The target was a HEAT repeat domain-containing protein from Streptomyces, possibly a single domain of it.

Target sequence: MPPSSRYRLGGGGRLHVQRHRRTILFLARQNGDKAVIREANEALDTNTPEALRAFLETGYRLAQAEDDRVAVFRILADPDISDARRAAAEAALEDGTPEALRHFLEVGQYEVDG

Starting nanobody, numbered sequentially along the chain: QVQLQESGGGLVQSGGSLRLSCAASRNIASIQLMGWYRQAPGNQRELVASILGGGNTYYVDSVKGRFTISRDIAENTVYLQMNSLNPEDTAVYYCKGLELGRYGTYKYWGKGTQVTVSS

This is the structural model for those sequences.
Amino acid sequence: MPPSSRYRLGGGGRLHVQRHRRTILFLARQNGDKAVIREANEALDTNTPEALRAFLETGYRLAQAEDDRVAVFRILADPDISDARRAAAEAALEDGTPEALRHFLEVGQYEVDG
Amino acid sequence: QVQLQESGGGLVQSGGSLRLSCAASRNIASIQLMGWYRQAPGNQRELVASILGGGNTYYVDSVKGRFTISRDIAENTVYLQMNSLNPEDTAVYYCKGLELGRYGTYKYWGKGTQVTVSS
Repeated sequence: MPPSSRYRLGGGGRLHVQRHRRTILFLARQNGDKAVIREANEALDTNTPEALRAFLETGYRLAQAEDDRVAVFRILADPDISDARRAAAEAALEDGTPEALRHFLEVGQYEVDG
Repeated sequence: QVQLQESGGGLVQSGGSLRLSCAASRNIASIQLMGWYRQAPGNQRELVASILGGGNTYYVDSVKGRFTISRDIAENTVYLQMNSLNPEDTAVYYCKGLELGRYGTYKYWGKGTQVTVSS
């Protein structure tokens, strides 16, 4: 094991940590809003294999749902919103699951308006 | 945890007016959507009017021009002024709050107040 970069292991925790950190930074940069950025930064600051993996496996999805609830509410708050889109936005918030919110944001809001 | 309590319902003749109140057990500034729903016997509960945290209001077509939703943040209360009532407005009226949270959407319902409009 060269001491410069791999003295602990040839392929284990250090390389996984660096790869996980880069993935987390990419997700926050490309897709992050307030909650995703907050949780990404907390995982990066903790900087253990467990914390980084927990963010990638579950934390990102939950943080995205928190941001998506706000995003759906912002659509609902548009004073020019159609009745159909308003009803769909309210239904997504009533459901509240990550799947329902993401579906509304990506597809459902456009389907009701045509 | 928010408790909502409606009041102001009752019996009124067609053409009359009522004012419903919904008192919340805590400050409503954090509740992003407050609204009134109604349910007539044999029907599903339906939206009547809503008000957002920024003050924007919405009304279903059947009540536009007759009903006005408003709120008093200092009193933690939402109101529904109902004018030009007709028998089709007869229903139990429910107050609803919707609060966005870190872990989900929190929904609060009142127990309802009866409005009966006689012909």

All structures and changes in binding described here came from calculation, and none was measured.

## Round 1

Replacing the binder's glutamine 32 with asparagine and tyrosine 58 with arginine increased predicted affinity, and the pair entered the running best. In CDR1, Asn32 lay against the target's Phe73, as glutamine had. In CDR2, Tyr58 had contacted the target's Asp83 and Arg86. Arg58 kept the packing against Arg86 and hydrogen-bonded to the target backbone at Leu76 and Asp78. Arginine's long reach to backbone carbonyls may have helped, though the two replacements were not separated.

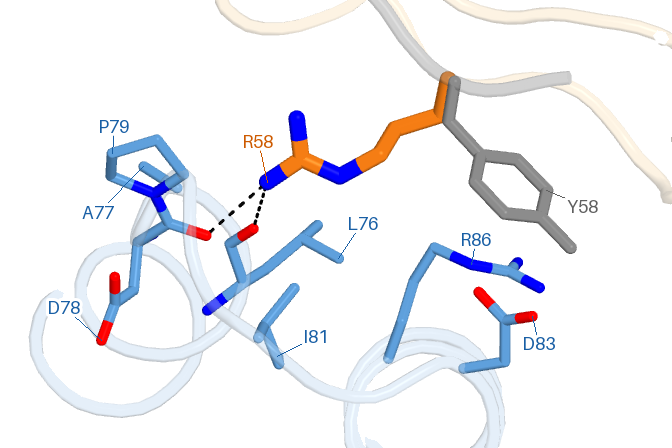
Tyrosine 58 to arginine near the target's Leu76, Asp78, Asp83 and Arg86, with the old side chain gray, the new one orange and target residues blue. Dashes in these pictures mark polar contacts in a single prediction; a bond that most other predictions lack is treated as absent in the text.

## Round 2

Arginine 58 to tyrosine, leucine 100 to isoleucine and threonine 105 to isoleucine were strongly disfavored by the calculation and were dropped. No reliable complex emerged. The set removed Arg58's backbone hydrogen bonds and altered two CDR3 residues, including Leu100, which had rested on the target's Val70 and Phe73. No single cause could be assigned.

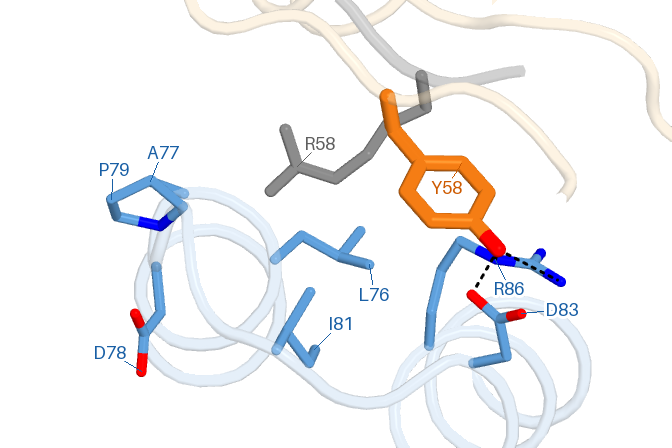
Arginine 58 to tyrosine near the target's Leu76, Asp78 and Arg86.

## Round 3

With serine 50 to arginine, threonine 105 to glutamate and lysine 107 to asparagine, the design came out far behind in the prediction and was discarded. Its position on the target was uncertain. Ser50 had made no lasting contact, but Lys107 had engaged the target's Glu94. Removing that positive charge while adding a negative one nearby may have suited the acidic patch poorly.

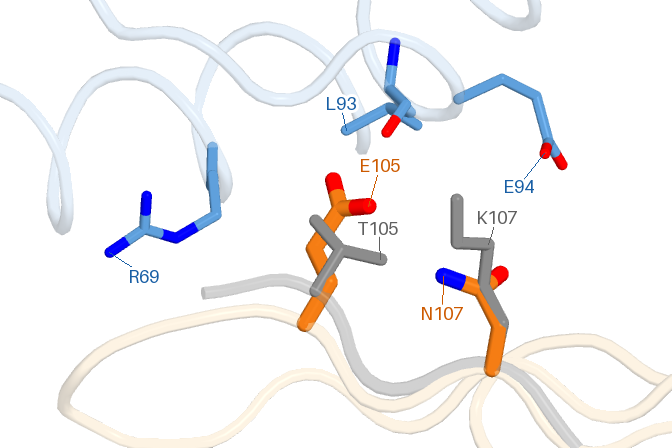
Threonine 105 to glutamate and lysine 107 to asparagine, laid onto the earlier pose beside the target's Arg69, Leu93 and Glu94.

## Round 4

Glycine 53 to asparagine was computed to be favorable and joined the running best. This CDR2 glycine had no steady partner, whereas asparagine just reached the target's Phe73. It may have extended the cover over the ring or steadied the loop, since so light a contact explained little alone.

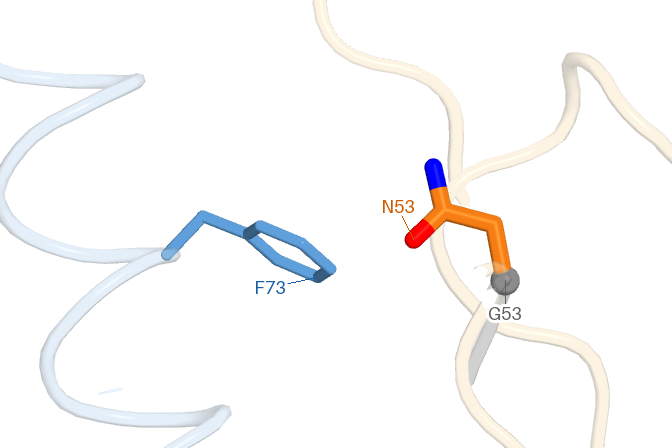
Glycine 53 to asparagine beside the target's Phe73.

## Round 5

Predicted affinity fell sharply with leucine 33 to glycine and arginine 102 to lysine, and neither was kept. The model found no dependable pose. Leu33 had only grazed the target's Leu76 and Glu90, while Arg102 had formed a salt bridge with the target's Glu39 and packed against Glu66. Lysine retains the charge but lacks arginine's broad hydrogen-bonding tip, and glycine could have loosened CDR1.

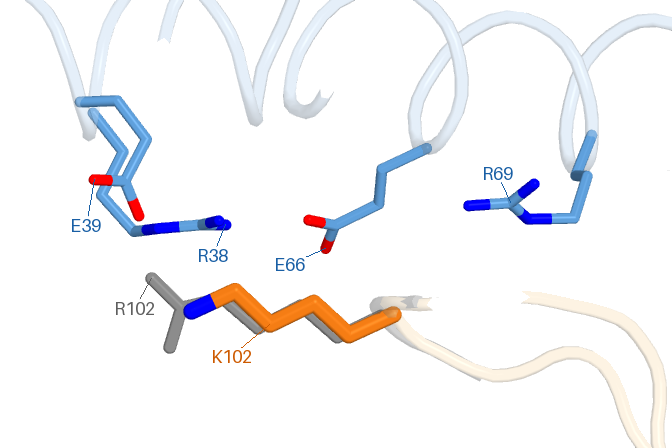
Arginine 102 to lysine among the target's Arg38, Glu39, Glu66 and Arg69.

## Round 6

Asparagine 32 to leucine with arginine 58 to tyrosine gave what was expected to be a much weaker binder, so the running best stood. Leu32 still met the target's Phe73. Tyr58 recovered its original contacts with the target's Asp83 and Arg86 but lacked the backbone hydrogen bond to Asp78. Both designs that restored tyrosine had fared badly, suggesting a preference for arginine, although each carried other replacements.

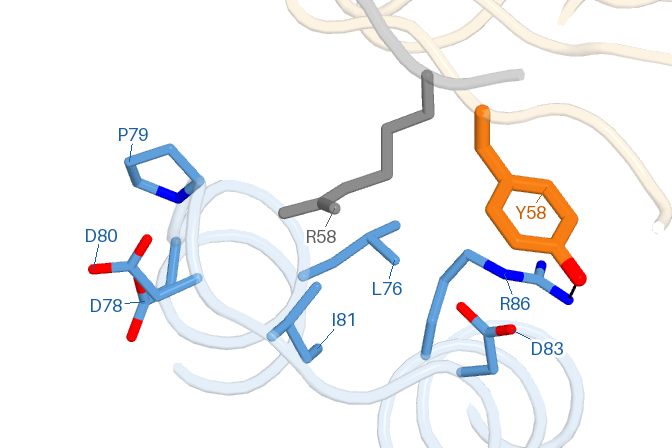
Arginine 58 to tyrosine near the target's Asp78, Asp83 and Arg86.

## Round 7

Leucine 100 to lysine alone was computed to be highly unfavorable and was rejected. Leucine had nestled against the target's Arg69, Val70 and Phe73, and with lysine no binding arrangement was convincing. A positive charge probably fitted badly on a largely hydrophobic patch bordered by arginine.

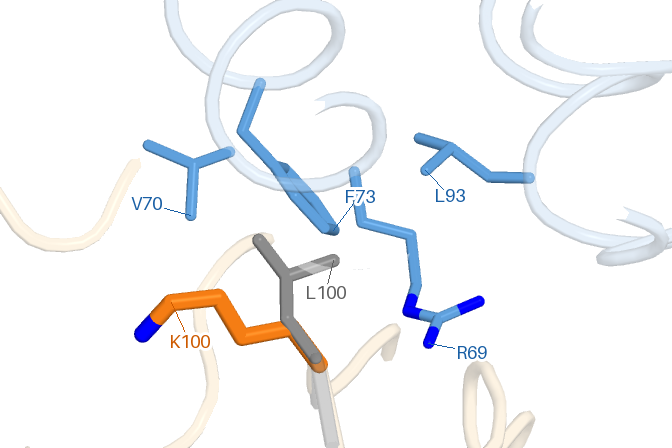
Leucine 100 to lysine beside the target's Arg69, Val70, Phe73 and Leu93.

## Round 8

Tyrosine 103 to aspartate left predicted affinity about the same and was not adopted. Both CDR3 side chains only brushed the target's Arg69. The binder's Arg102 switched its salt bridge from the target's Glu39 to Glu66, while Arg58 lost its bond to the target's Asp78 and Leu100 its contact with Arg69. Position 103 appeared peripheral, with little to gain from an opposite charge near Arg69.

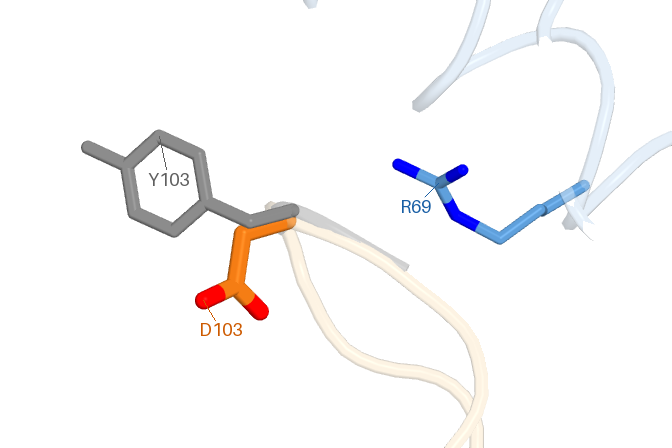
Tyrosine 103 to aspartate near the target's Arg69.

## Round 9

The calculation heavily disfavored asparagine 32 to tryptophan, which was set aside. Asparagine had fitted against the target's Phe73, but the variant could not be placed with confidence. Tryptophan can stack on aromatic rings, yet here it was probably too bulky.

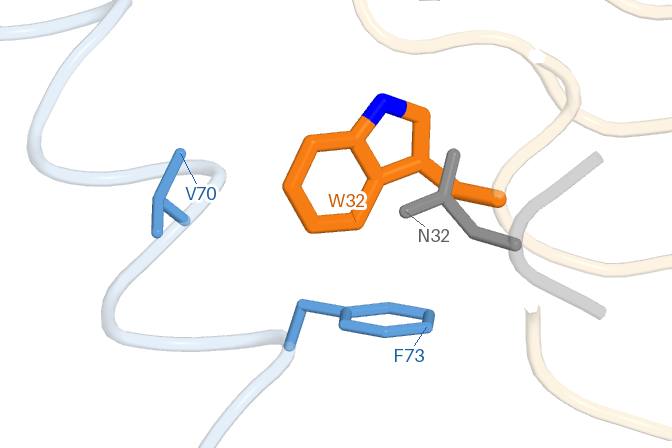
Asparagine 32 to tryptophan beside the target's Val70 and Phe73.

## Round 10

Arginine 58 to valine with threonine 105 to tryptophan came out roughly level in the prediction, leaving the running best unchanged. The nanobody, however, sat differently. Val58 left the target's Asp78 and Arg86 for its Tyr110. Position 105 left the target's Leu93, with tryptophan packing against the target's Gln64 and Arg102 and making backbone hydrogen bonds to its Tyr60 and Gln64. The tie therefore said little about either replacement at the original site.

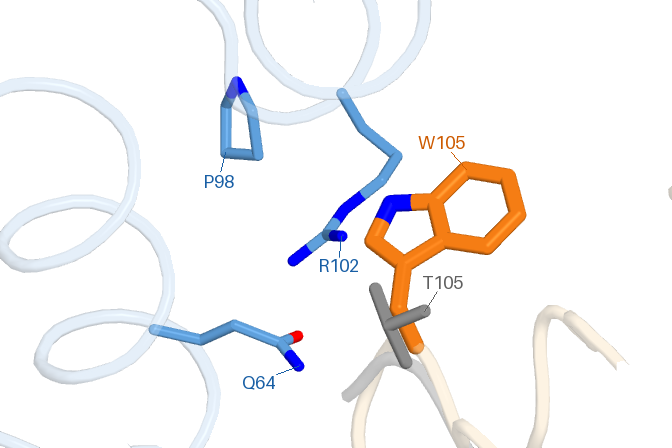
Threonine 105 to tryptophan near the target's Gln64, Pro98 and Arg102, with the old binder laid onto the new pose.

## Round 11

On its own, arginine 58 to valine caused a large decrease in predicted affinity and was not retained. Valine still touched the target's Arg86 but could not hydrogen-bond to the Asp78 backbone. The binder's Tyr37 gained a hydrogen bond to the target's Glu90, and its Leu47 reached Arg86, evidently without compensating. In this pose, position 58 seemed to need arginine's length and polar tip.

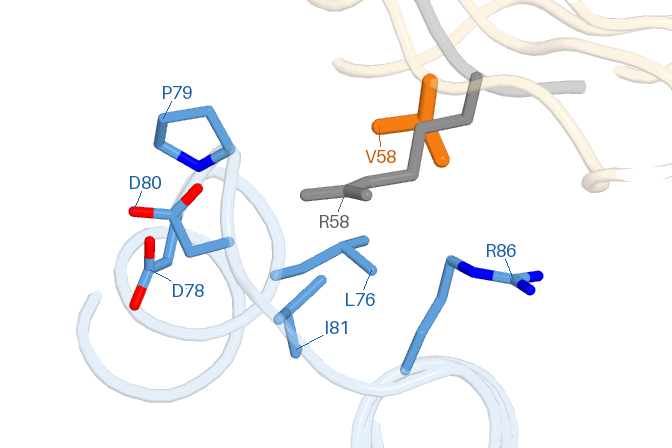
Arginine 58 to valine near the target's Leu76, Asp78 and Arg86.

## Round 12

A variant combining asparagine 32 to tryptophan, leucine 98 to tyrosine and glycine 101 to serine was expected to bind far more weakly and went no further. It had no trustworthy pose. Leu98 had lightly touched the target's Leu93 and Glu94, and Gly101's backbone had bonded to the target's Arg69. Trp32 had already been costly alone, so the other two replacements could not be judged.

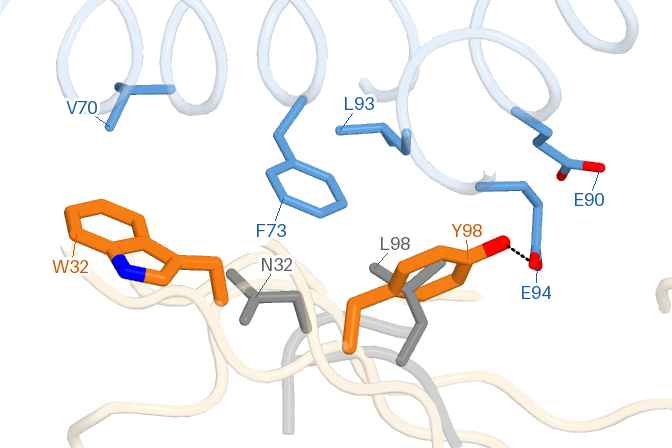
Leucine 98 to tyrosine and asparagine 32 to tryptophan near the target's Phe73, Leu93 and Glu94.

## Round 13

Asparagine 53 to lysine, leucine 100 to valine and glycine 101 to glutamine fell well behind in the prediction and were abandoned. The modelled complex was unreliable. Asn53 and Leu100 had both bordered the target's Phe73. Shorter valine may have covered it less well, and a side chain at 101 may have disturbed the backbone bond to the target's Arg69.

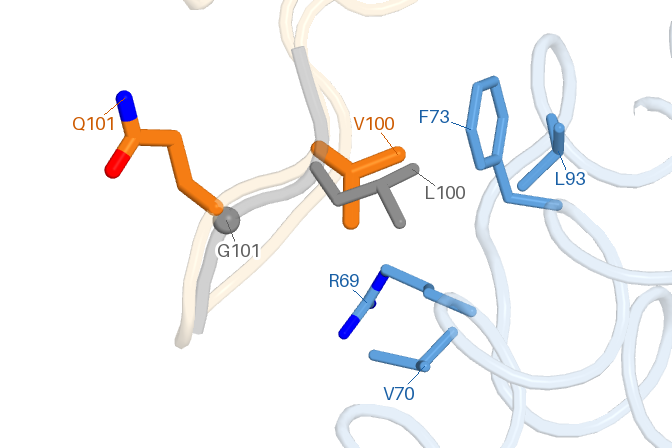
Leucine 100 to valine and glycine 101 to glutamine beside the target's Arg69, Val70 and Phe73.

## Round 14

Together, asparagine 56 to leucine, leucine 100 to phenylalanine and tyrosine 103 to valine lowered predicted affinity steeply, and the running best held. In CDR2, Leu56 traded a hydrogen bond to the target's Ala77 backbone for packing against Ala77 and Pro79. Phe100 reached the target's Leu93 but left Val70, Val103 skimmed its Leu62 and Arg69, and the binder's Arg102 no longer packed against the target's Glu66. The added hydrophobic contact apparently did not repay these losses.

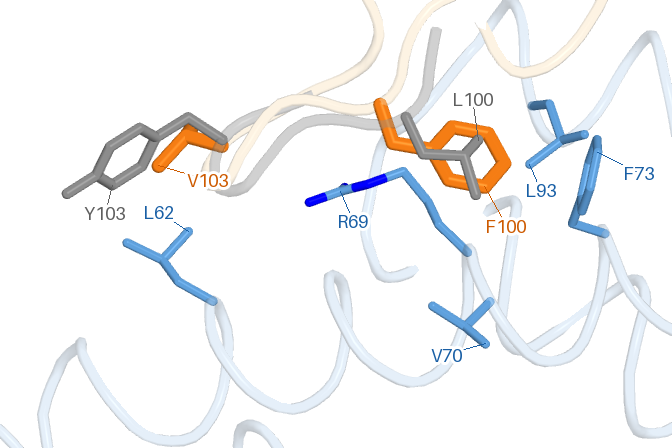
Leucine 100 to phenylalanine and tyrosine 103 to valine near the target's Leu62, Arg69, Phe73 and Leu93.

## Round 15

Glycine 104 to serine with threonine 105 to tyrosine was strongly disfavored in the calculation and was left out. No clear pose resulted. Gly104 had lain at the edge of the target's Arg69, and Thr105 had packed against the target's Leu93 and bonded to its backbone. An aromatic ring may have crowded that spot, or the loop may have needed glycine's flexibility.

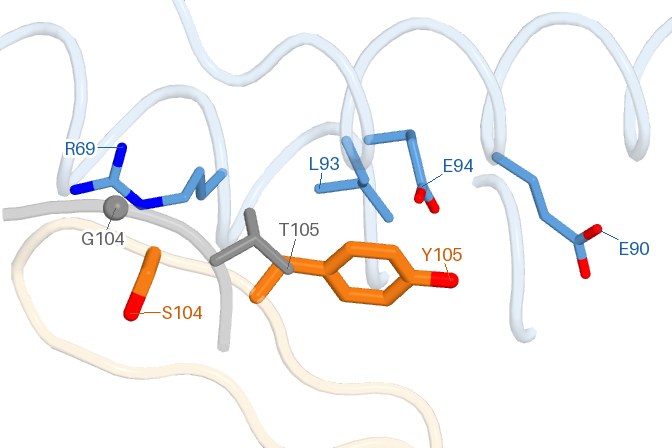
Threonine 105 to tyrosine and glycine 104 to serine near the target's Arg69, Leu93 and Glu94.

## Round 16

Glycine 54 to valine, leucine 100 to isoleucine and threonine 105 to isoleucine came out ahead in the prediction, and all three entered the running best. In CDR2, Val54 added a faint contact with the target's Ala77. Ile100 stayed on the target's Arg69 and Phe73 but left Val70. Ile105 gave up threonine's hydrogen bond and packed more broadly, against the target's Arg69, Leu93 and Gly96. Meanwhile, the binder's Arg58 exchanged its bond to the target's Asp78 for a salt bridge with Glu90.

The same isoleucines had been in the disfavored design of round 2, which lacked Arg58, Asn53 and Val54. Their effect may have depended on those residues, and no single replacement could be credited.

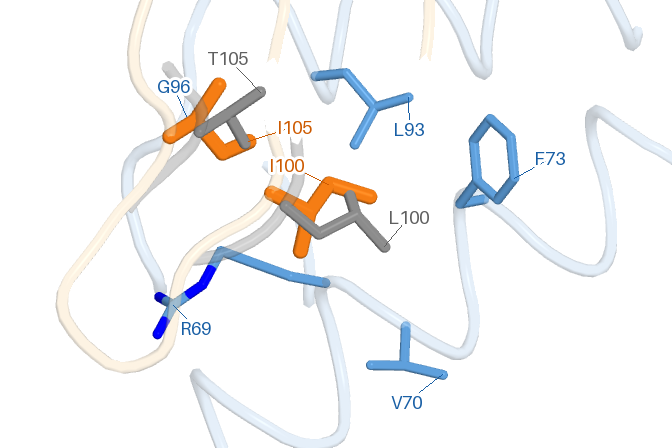
Leucine 100 and threonine 105 to isoleucine against the target's Arg69, Phe73, Leu93 and Gly96.

## Round 17

Leucine 33 to phenylalanine, leucine 98 to glutamine and isoleucine 105 to methionine were computed to be very unfavorable and were not carried forward. Phe33 and Met105 both reached the target's Phe73, but Gln98 and Met105 lost contact with its Leu93. The binder's Asn53 slipped off Phe73, and Gly101 lost its backbone bond to the target's Arg69. Uncovering Leu93 while crowding Phe73 was a plausible cause.

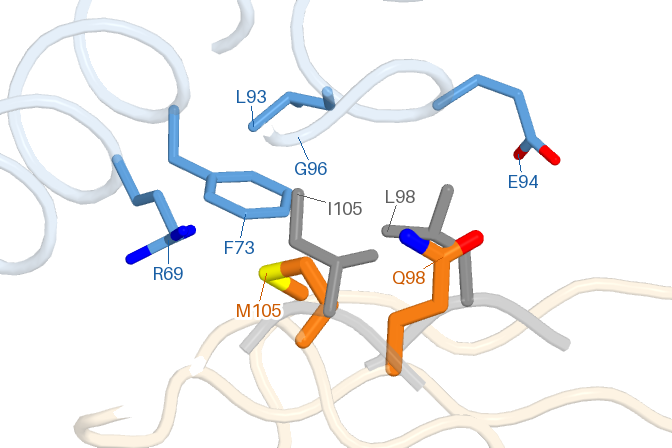
Isoleucine 105 to methionine and leucine 98 to glutamine near the target's Arg69, Phe73 and Leu93.

## The resulting design

The overall best came from round 16 and carried Asn32, Asn53, Val54, Arg58, Ile100 and Ile105. It was expected to be a much stronger binder than the start, with moderate confidence in its modelled interface.

Final sequence: QVQLQESGGGLVQSGGSLRLSCAASRNIASINLMGWYRQAPGNQRELVASILNVGNTRYVDSVKGRFTISRDIAENTVYLQMNSLNPEDTAVYYCKGLEIGRYGIYKYWGKGTQVTVSS

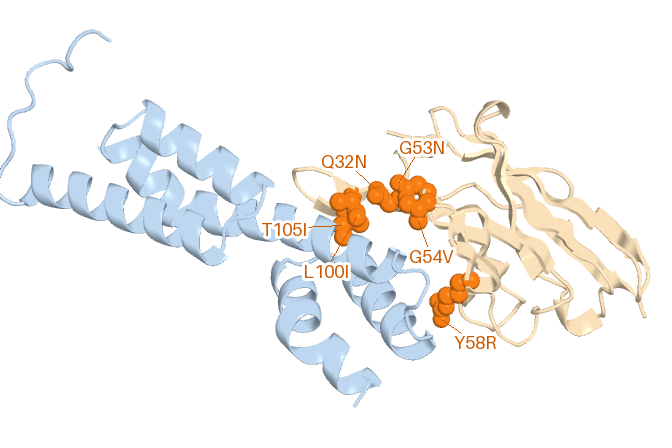
The final complex, with the target pale blue, the binder pale orange and side chains that differ from the start as orange spheres.

## What the predictions favor

The predictions favor compact packing over the target's Phe73 and Leu93. The binder's Asn32, Leu52, Asn53 and Ile100 surrounded Phe73, while Leu98 and Ile105 covered Leu93. Position 32 suited a small amide, position 100 leucine or isoleucine, and position 105 threonine or isoleucine.

Around that core, they favor long, positively charged side chains facing the target's glutamates: Arg58 at Glu90, Arg102 at Glu39, and Lys96 and Lys107 at Glu94. The best design also kept hydrogen bonds from Asn56 to the target's Ala77 backbone, and from the backbones of Gly101 and Arg102 to the target's Arg69.

The clearest replacements to avoid, each disfavored alone, were tryptophan at 32, lysine at 100 and valine at 58. Giving up Asn56, Leu98, Arg102, Lys107 or the glycines at 101 and 104 also looked risky, though those were only tested in combination.